Q: The target is the competence protein ComFB from Bacteroidota: MKSVELGNIKLVVDSIETRKFYETQNGFVCNCPDCLDYVSKISNVQLELNGIDKELGIDLYKAVGQGMDELMPHDYDGYHLYVVPYYVIGKLFVNGKELEKESSGSIWSNTRCVEKRLTKNLSLIITTTEDITIVAARNILTIWLEYKTGLRTK

The starting design is a 68-residue minibinder: QRKRHKVDIYVEAGGKRYKLEANVSKFSEVYESVLKFLKENGYEESDVKFVMVVFKSGPRINFIPFFR

Computed backbone of the complex, before any changes:
Amino acid sequence: MKSVELGNIKLVVDSIETRKFYETQNGFVCNCPDCLDYVSKISNVQLELNGIDKELGIDLYKAVGQGMDELMPHDYDGYHLYVVPYYVIGKLFVNGKELEKESSGSIWSNTRCVEKRLTKNLSLIITTTEDITIVAARNILTIWLEYKTGLRTK
Amino acid sequence: QRKRHKVDIYVEAGGKRYKLEANVSKFSEVYESVLKFLKENGYEESDVKFVMVVFKSGPRINFIPFFR
């Protein structure tokens, strides 16, 4: 288990098992313009992550499609954004308290979703999902990379 | 190549809580659905206090950052 601290958030992750999961995955299979563009920019995303991807054990080339097929493009405030999901085997703590065990089952609570801005172009949106499993894993986080790619192409 | 996904969108605006449904392949379609709802109900973006998007079998995404 490895601890990754991002201000008031802590991720306690099994980076070895997370990396093993990605070793069995294929890369992006979608060849739409947005997916191709994201893949072409992964080296920049990796630089902005500043080693967090390696500490977590994720492979940026192997986003897993859950809810959306690998990538959700979004146009906001004159920018074209990608929201890209990655699974991590681990637990999320906010101010020392595990988020998954917060009391709220209410949809009107943010207890299963936290956002951490890393750079002006890159944010992490970290969620827990109870119905989604990496094979034989019990504690799974979904880490959505929200990446600002450039000006809206519309 | 992009699948469409049914999502529930929970919006608190003007002190009231609403549930919307949408069928989307992009986050921008979620954003546009909320904008359409606000317009039809006489709200401005500044009236929005909370937006949560729930995917069937997927994450809940707090959409408030997308309304700034």
């Amino acid at each position: 288990m490895k601890s990754v601290e991002l201000g008031n958030i802590k991720l306690v992750v099994d980076s070895i098992e997370t990396r093993k999961f990605y070793e069995t995955q294929n890369g992006f299979v979608c060849n739409c313009p947005d997916c191709l563009d994201y893949v072409s920019k992964i080296s920049n995303v990796q630089l902005e992550l500043n080693g967090i991807d390696k500490e977590l054990g994720i492979d940026l080339y192997k986003a897993v499609g859950q809810g959306m097929d690998e990538l959700m493009p979004h146009d906001y405030d004159g920018y074209h954004l990608y929201v890209v999901p990655y699974y991590v085997i681990g637990k999320l703590f906010v101010n020392g308290k595990e988020l998954e065990k917060e009391s709220s089952g209410s949809i009107w609570s943010n207890t299963r979703c936290v956002e951490k801005r890393l750079t002006k172009n890159l944010s992490l949106i970290i969620t827990t999902t109870e119905d989604i499993t990496i094979v034989a894993a019990r504690n799974i986080l979904t880490i959505w990379l929200e990446y600002k790619t450039g000006l809206r192409t519309k | 190549q992009r699948k469409r996904h049914k999502v529930d969108i929970y919006v608190e605006a003007g002190g009231k809580r609403y549930k919307l449904e949408a069928n989307v392949s992009k986050f921008s379609e979620v954003y546009e659905s909320v904008l359409k709802f606000l317009k039809e109900n006489g709200y401005e973006e500044s009236d929005v206090k909370f937006v949560m998007v729930v995917f069937k079998s997927g994450p809940r995404i707090n959409f408030i950052p997308f309304f700034r």

How does it sit on the target?

A: All structures and binding effects here are computed predictions, not experimental findings. The binder's strands cover the target's helical I107 and W108, using residues such as Y10, F50 and M52. Its first helix sets F27 against target M72, H74 and V83, while its second reaches target E115.

Q: If we swap in R17->V + F63->L, does the binder hold on any differently?

A: Yes, it is predicted to lose hold. R17, in the binder's second strand, rests on target W108, and F63, in the second helix, grazes target H74. Smaller side chains may cover those rings less well, but the variant has no reliable pose, and neither substitution can be singled out. The starting design remains the parent, on which the next step builds.

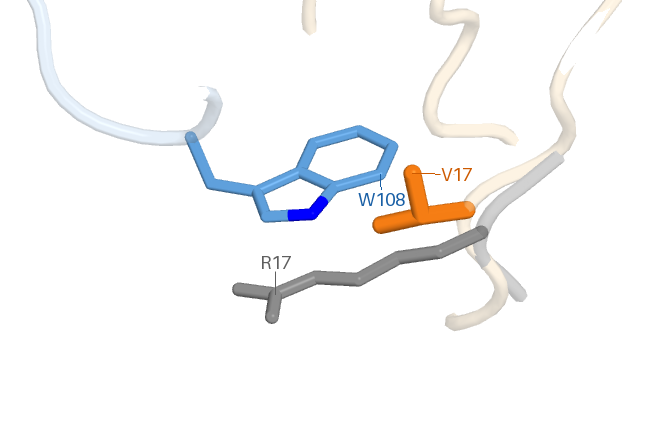
R17->V overlaid on the parent's pose near target W108, with the old side chain gray, the new one orange and target residues blue. These views use one predicted model apiece and draw its polar contacts as dashes; only those that persist from model to model count as bonds in the text.

Q: Up, down or flat: how does S57->T affect binding?

A: Flat, by prediction, so the parent stays. This loop serine only brushes target Q66, and threonine finds no lasting partner. Contacts elsewhere both form and break, perhaps cancelling out.

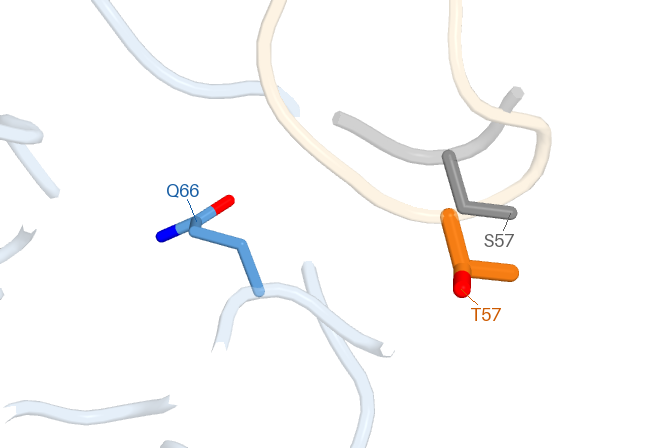
S57->T beside target Q66.

Q: How does H5->I + F63->Q + P65->V + F66->I look for binding?

A: Poor; predicted binding deteriorates, and the set is dropped. Isoleucine cannot reproduce the side-chain hydrogen bond from first-strand H5 to the backbone of target G67. The other substitutions rework the second helix, near target H74, Y76, E115 and E146. With no dependable pose, the cause stays open.

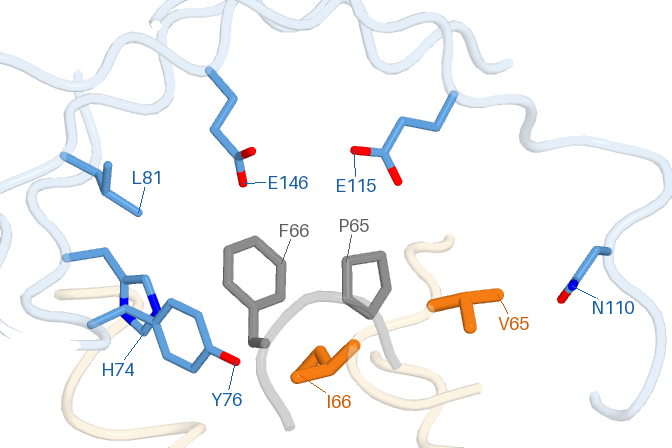
F66->I and P65->V on the parent's pose, near target H74, Y76, E115 and E146.

Q: True or false: P65->R strengthens binding.

A: True, predicted binding improves, and this becomes the parent. Proline in the second helix simply leans on target E115. Arginine keeps that contact, reaches target I125, and forms salt bridges with target E115 and E146. A long, positive side chain seems well suited to this acidic patch. Elsewhere, binder K3 gains a salt bridge to target D69, while binder R2 and H5 lose hydrogen bonds.

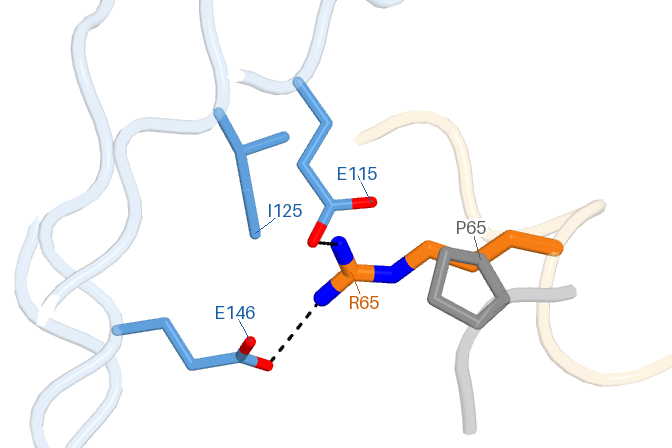
P65->R with target E115, I125 and E146.

Q: With K26->S + S57->D + P59->L + R65->F, does the binder hold on any differently?

A: Yes, its predicted hold is far weaker, so none is kept. In the parent, loop residue K26 touches target P73, S57 hydrogen-bonds to target E70, and fourth-strand P59 nestles against target M68, P85, Y87 and W144. The variant cannot be placed with confidence. Phenylalanine cannot make arginine's salt bridges, and aspartate might repel target E70, but any of the substitutions could contribute.

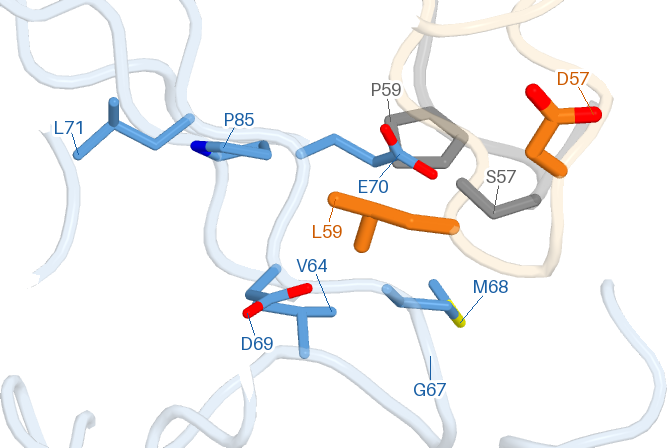
P59->L and S57->D on the parent's pose, near target M68, D69, E70 and P85.

Q: Up, down or flat for M52->I?

A: Sharply down in the prediction, and the parent stands. M52, in the third strand, lies against target I107. Isoleucine is also hydrophobic, but it branches near the backbone and may not fit where flexible methionine does. That is an inference, since no convincing pose emerges.

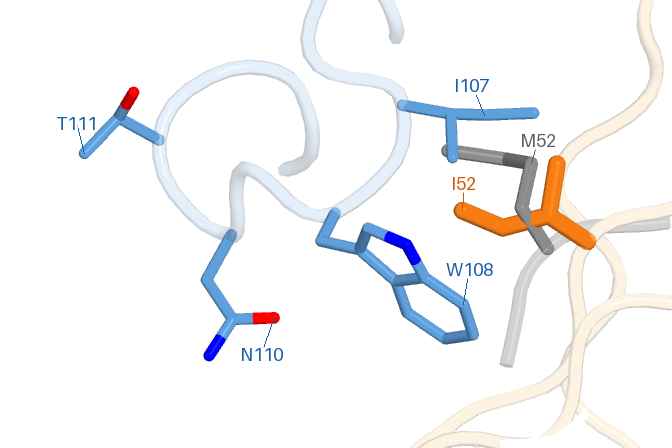
M52->I near target I107 and W108.

Q: How does K26->V + P59->Y look?

A: Very poor; computed binding falls steeply, and the pair is discarded. The binder's contact with target P73 is altered again, and a bulky ring replaces the compact proline beside target P85, Y87 and W144. Crowding is plausible, though the variant's placement is uncertain and valine may share the blame.

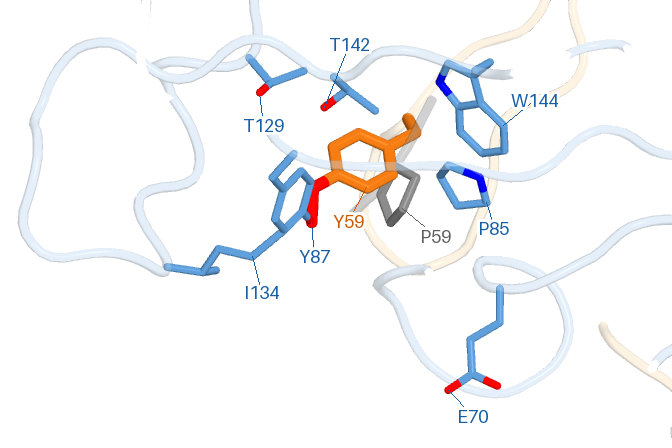
P59->Y among target P85, Y87 and W144.

Q: True or false: F50->Q + F66->Y strengthens binding.

A: True, predicted binding improves greatly, and both enter the parent. Third-strand position 50 touches target W108 with either side chain. At binder position 66, tyrosine keeps the ring against target H74 and Y76 while adding contact and a hydrogen bond with target E146. The new hydroxyl is an appealing explanation, but its effect is not separated from the glutamine's. Binder K3 loses its salt bridge to target D69.

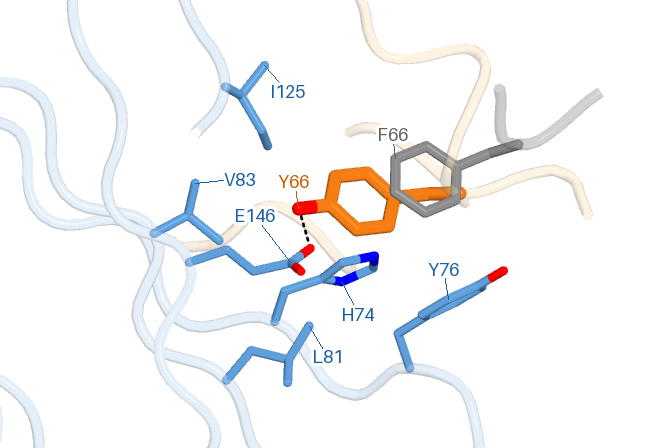
F66->Y with target H74, Y76 and E146.

Q: If we swap in F27->K + S28->E, does the hold change?

A: Yes, the modelled hold is much weaker, so the parent is unchanged. Both sit in the first helix, where F27 fits against target M72, H74, V83 and W144, and S28 hydrogen-bonds to target H74 and the backbone of D75. Lysine would put a charge into a largely nonpolar patch, which seems costly, but there is no trustworthy pose to confirm it.

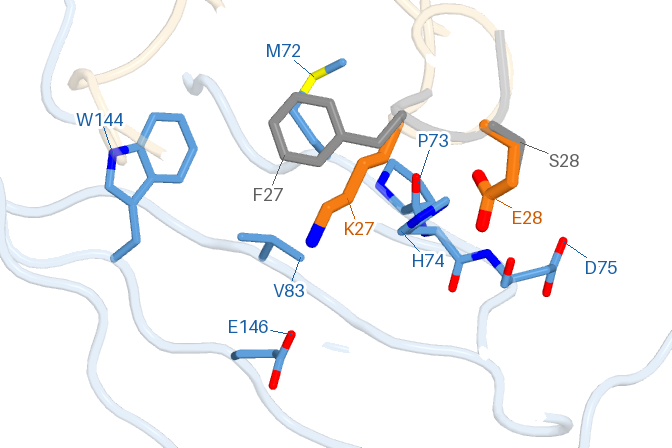
F27->K and S28->E on the parent's pose, near target M72, H74, D75 and V83.

Q: Up, down or flat for K26->D + S28->E + K56->Q + R60->S?

A: Up, by prediction, and the whole set is carried forward. Binder D26 still touches target P73, and loop position 56 has no lasting contact either way. E28 hydrogen-bonds to target H74 and the backbone of D75, despite that aspartate's like charge. Fourth-strand S60 keeps a backbone hydrogen bond to target W144 and adds another to target T127, while binder K3 regains its salt bridge. Credit cannot be divided, but E28's presence here suggests that lysine was the previous step's main problem.

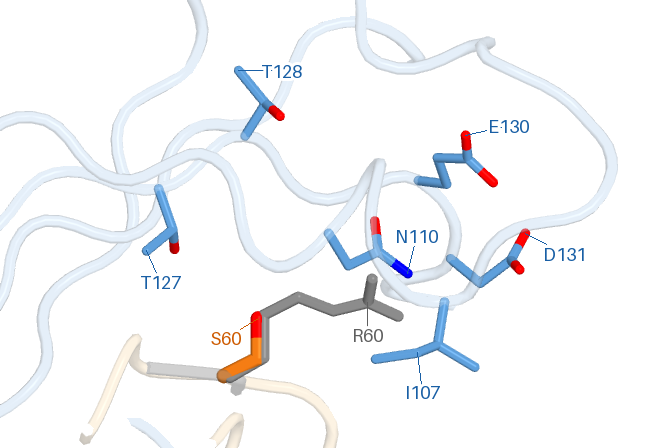
R60->S near target I107, N110 and T127.

Q: How does R65->P look for binding?

A: Poor; predicted binding weakens, so arginine stays. Proline keeps the backbone hydrogen bond to target Y76 and still touches target E115, but gives up the salt bridges and the contact with target I125. This reversal supports the idea that arginine's charge and reach matter.

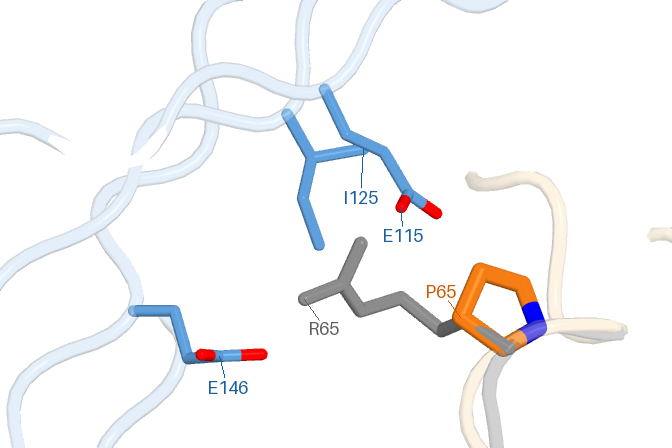
R65->P with target E115, I125 and E146.

Q: True or false: S25->D + N62->E strengthens binding.

A: False; binding is predicted to weaken, and neither is adopted. Loop position 25 still skims target M72 and P73, and fourth-strand position 62 still meets target C113, so local contacts explain little. Elsewhere, binder R2 loses a salt bridge to target D34, and binder S60 its bond to target T127, which may contribute.

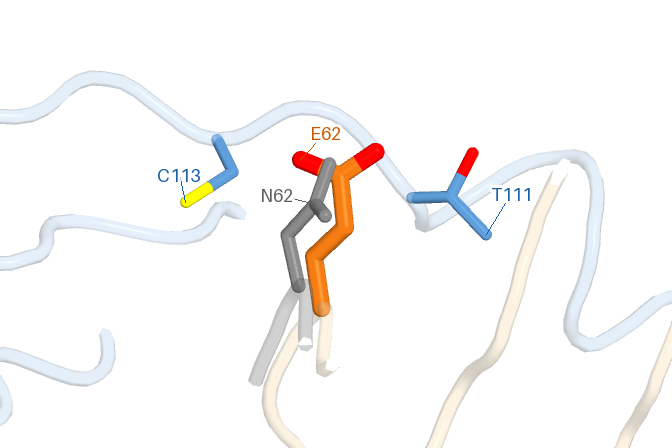
N62->E beside target T111 and C113.

Q: Does E12->F make the binder hold on any differently?

A: Yes, it is predicted to lose much of its hold, and it is set aside. Second-strand E12 lies against target W108. An aromatic ring might seem a natural partner for tryptophan, yet the variant has no credible pose. Perhaps the ring crowds the site, or the charge helps organize the binder's sheet; the contacts cannot say.

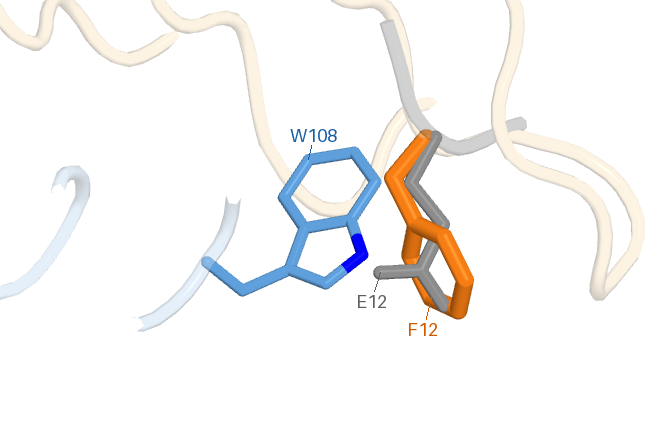
E12->F on the parent's pose, beside target W108.

Q: Up, down or flat for R17->Y + S57->Y?

A: Down in the prediction, leaving the parent as it is. Binder position 17 stays against target W108. At binder position 57, tyrosine touches target Q66 but loses serine's contact with target G65 and hydrogen bond to target E70. Binder S60 also loses its bond to target T127. The ring may be too large for this loop, though the substitutions are not separated.

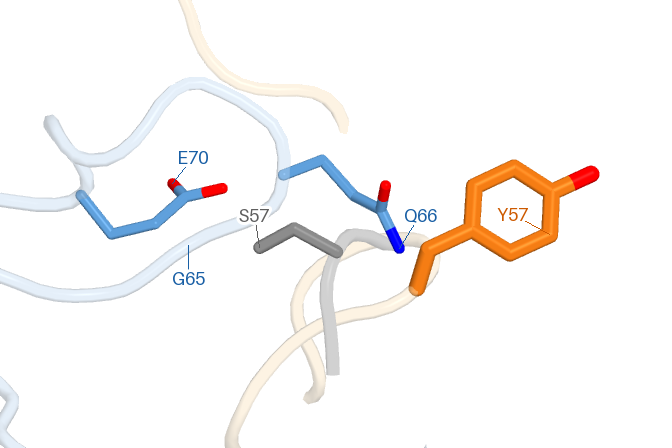
S57->Y with target G65, Q66 and E70.

Q: How does R2->N + N62->M look?

A: Very poor; modelled binding drops a long way, and neither is retained. R2, in the binder's opening loop, pairs with target D34 and rests on target P73, while binder N62 meets target C113. Short, neutral asparagine cannot replace that salt bridge, but with the pose unresolved, methionine could also be responsible.

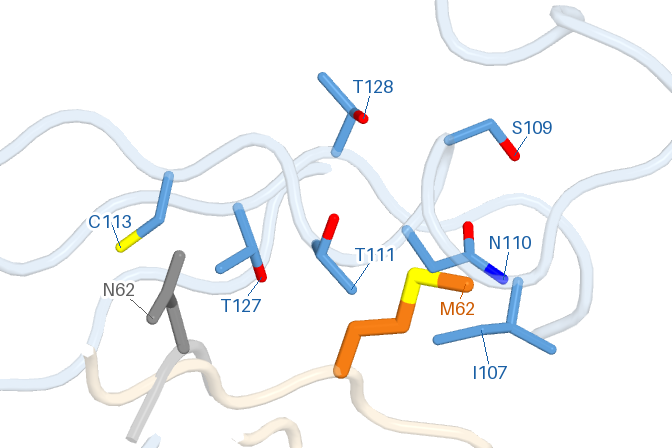
N62->M on the parent's pose, near target T111, C113 and T127.

Q: True or false: R2->Y + F27->Y strengthens binding.

A: False; predicted binding gets far weaker, and the parent stays. Binder Y2 lies against target P33 and D34, without a salt bridge. Binder Y27 preserves the contacts with target M72, H74 and V83 and the backbone bond to target P73. The lost charge is a plausible cause, although burying a hydroxyl at position 27 could also cost something.

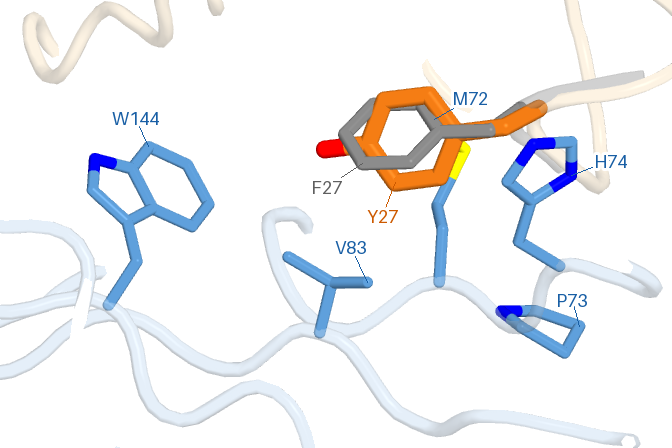
F27->Y among target M72, P73, H74 and V83.

Q: Which design comes out best overall?

A: The one carrying K26->D + S28->E + F50->Q + K56->Q + R60->S + P65->R + F66->Y. It is predicted to bind far better than the start, with a confidently modelled interface.

Its sequence is: QRKRHKVDIYVEAGGKRYKLEANVSDFEEVYESVLKFLKENGYEESDVKQVMVVFQSGPSINFIRYFR

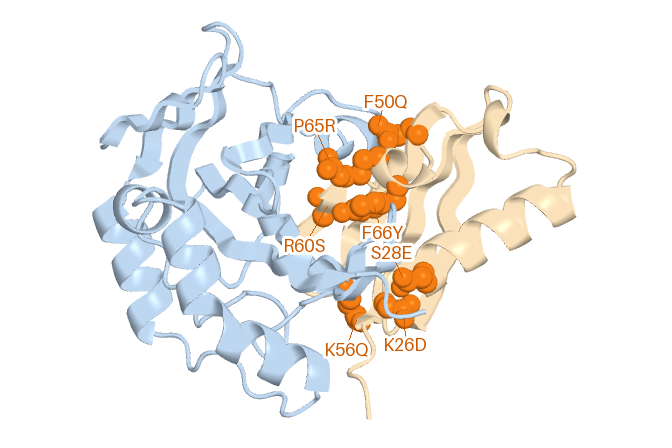
The whole final complex, with the target pale blue, the binder pale orange and side chains that differ from the start as orange spheres.

Q: What does this target want from a binder?

A: Most clearly, the predictions favor arginine at binder position 65, facing target E115 and E146, along with methionine at 52 against target I107 and glutamate rather than phenylalanine at 12 beside target W108. Single substitutions support each of these.

Less certainly, combined steps favor the binder's Y66 hydrogen-bonding to target E146, nonpolar F27 against target M72 and V83, positive R2 near target D34, small polar S57 by target E70, and compact P59 beside the backbone bonds of S60. Polar residues are accommodated at binder positions 26, 28 and 50.

The predictions discourage removing the arginine salt bridges, putting a charge at binder position 27, or adding bulk at 57 and 59. They also caution against treating hydrophobic side chains as interchangeable around the target's I107 and W108, where shape seems to matter.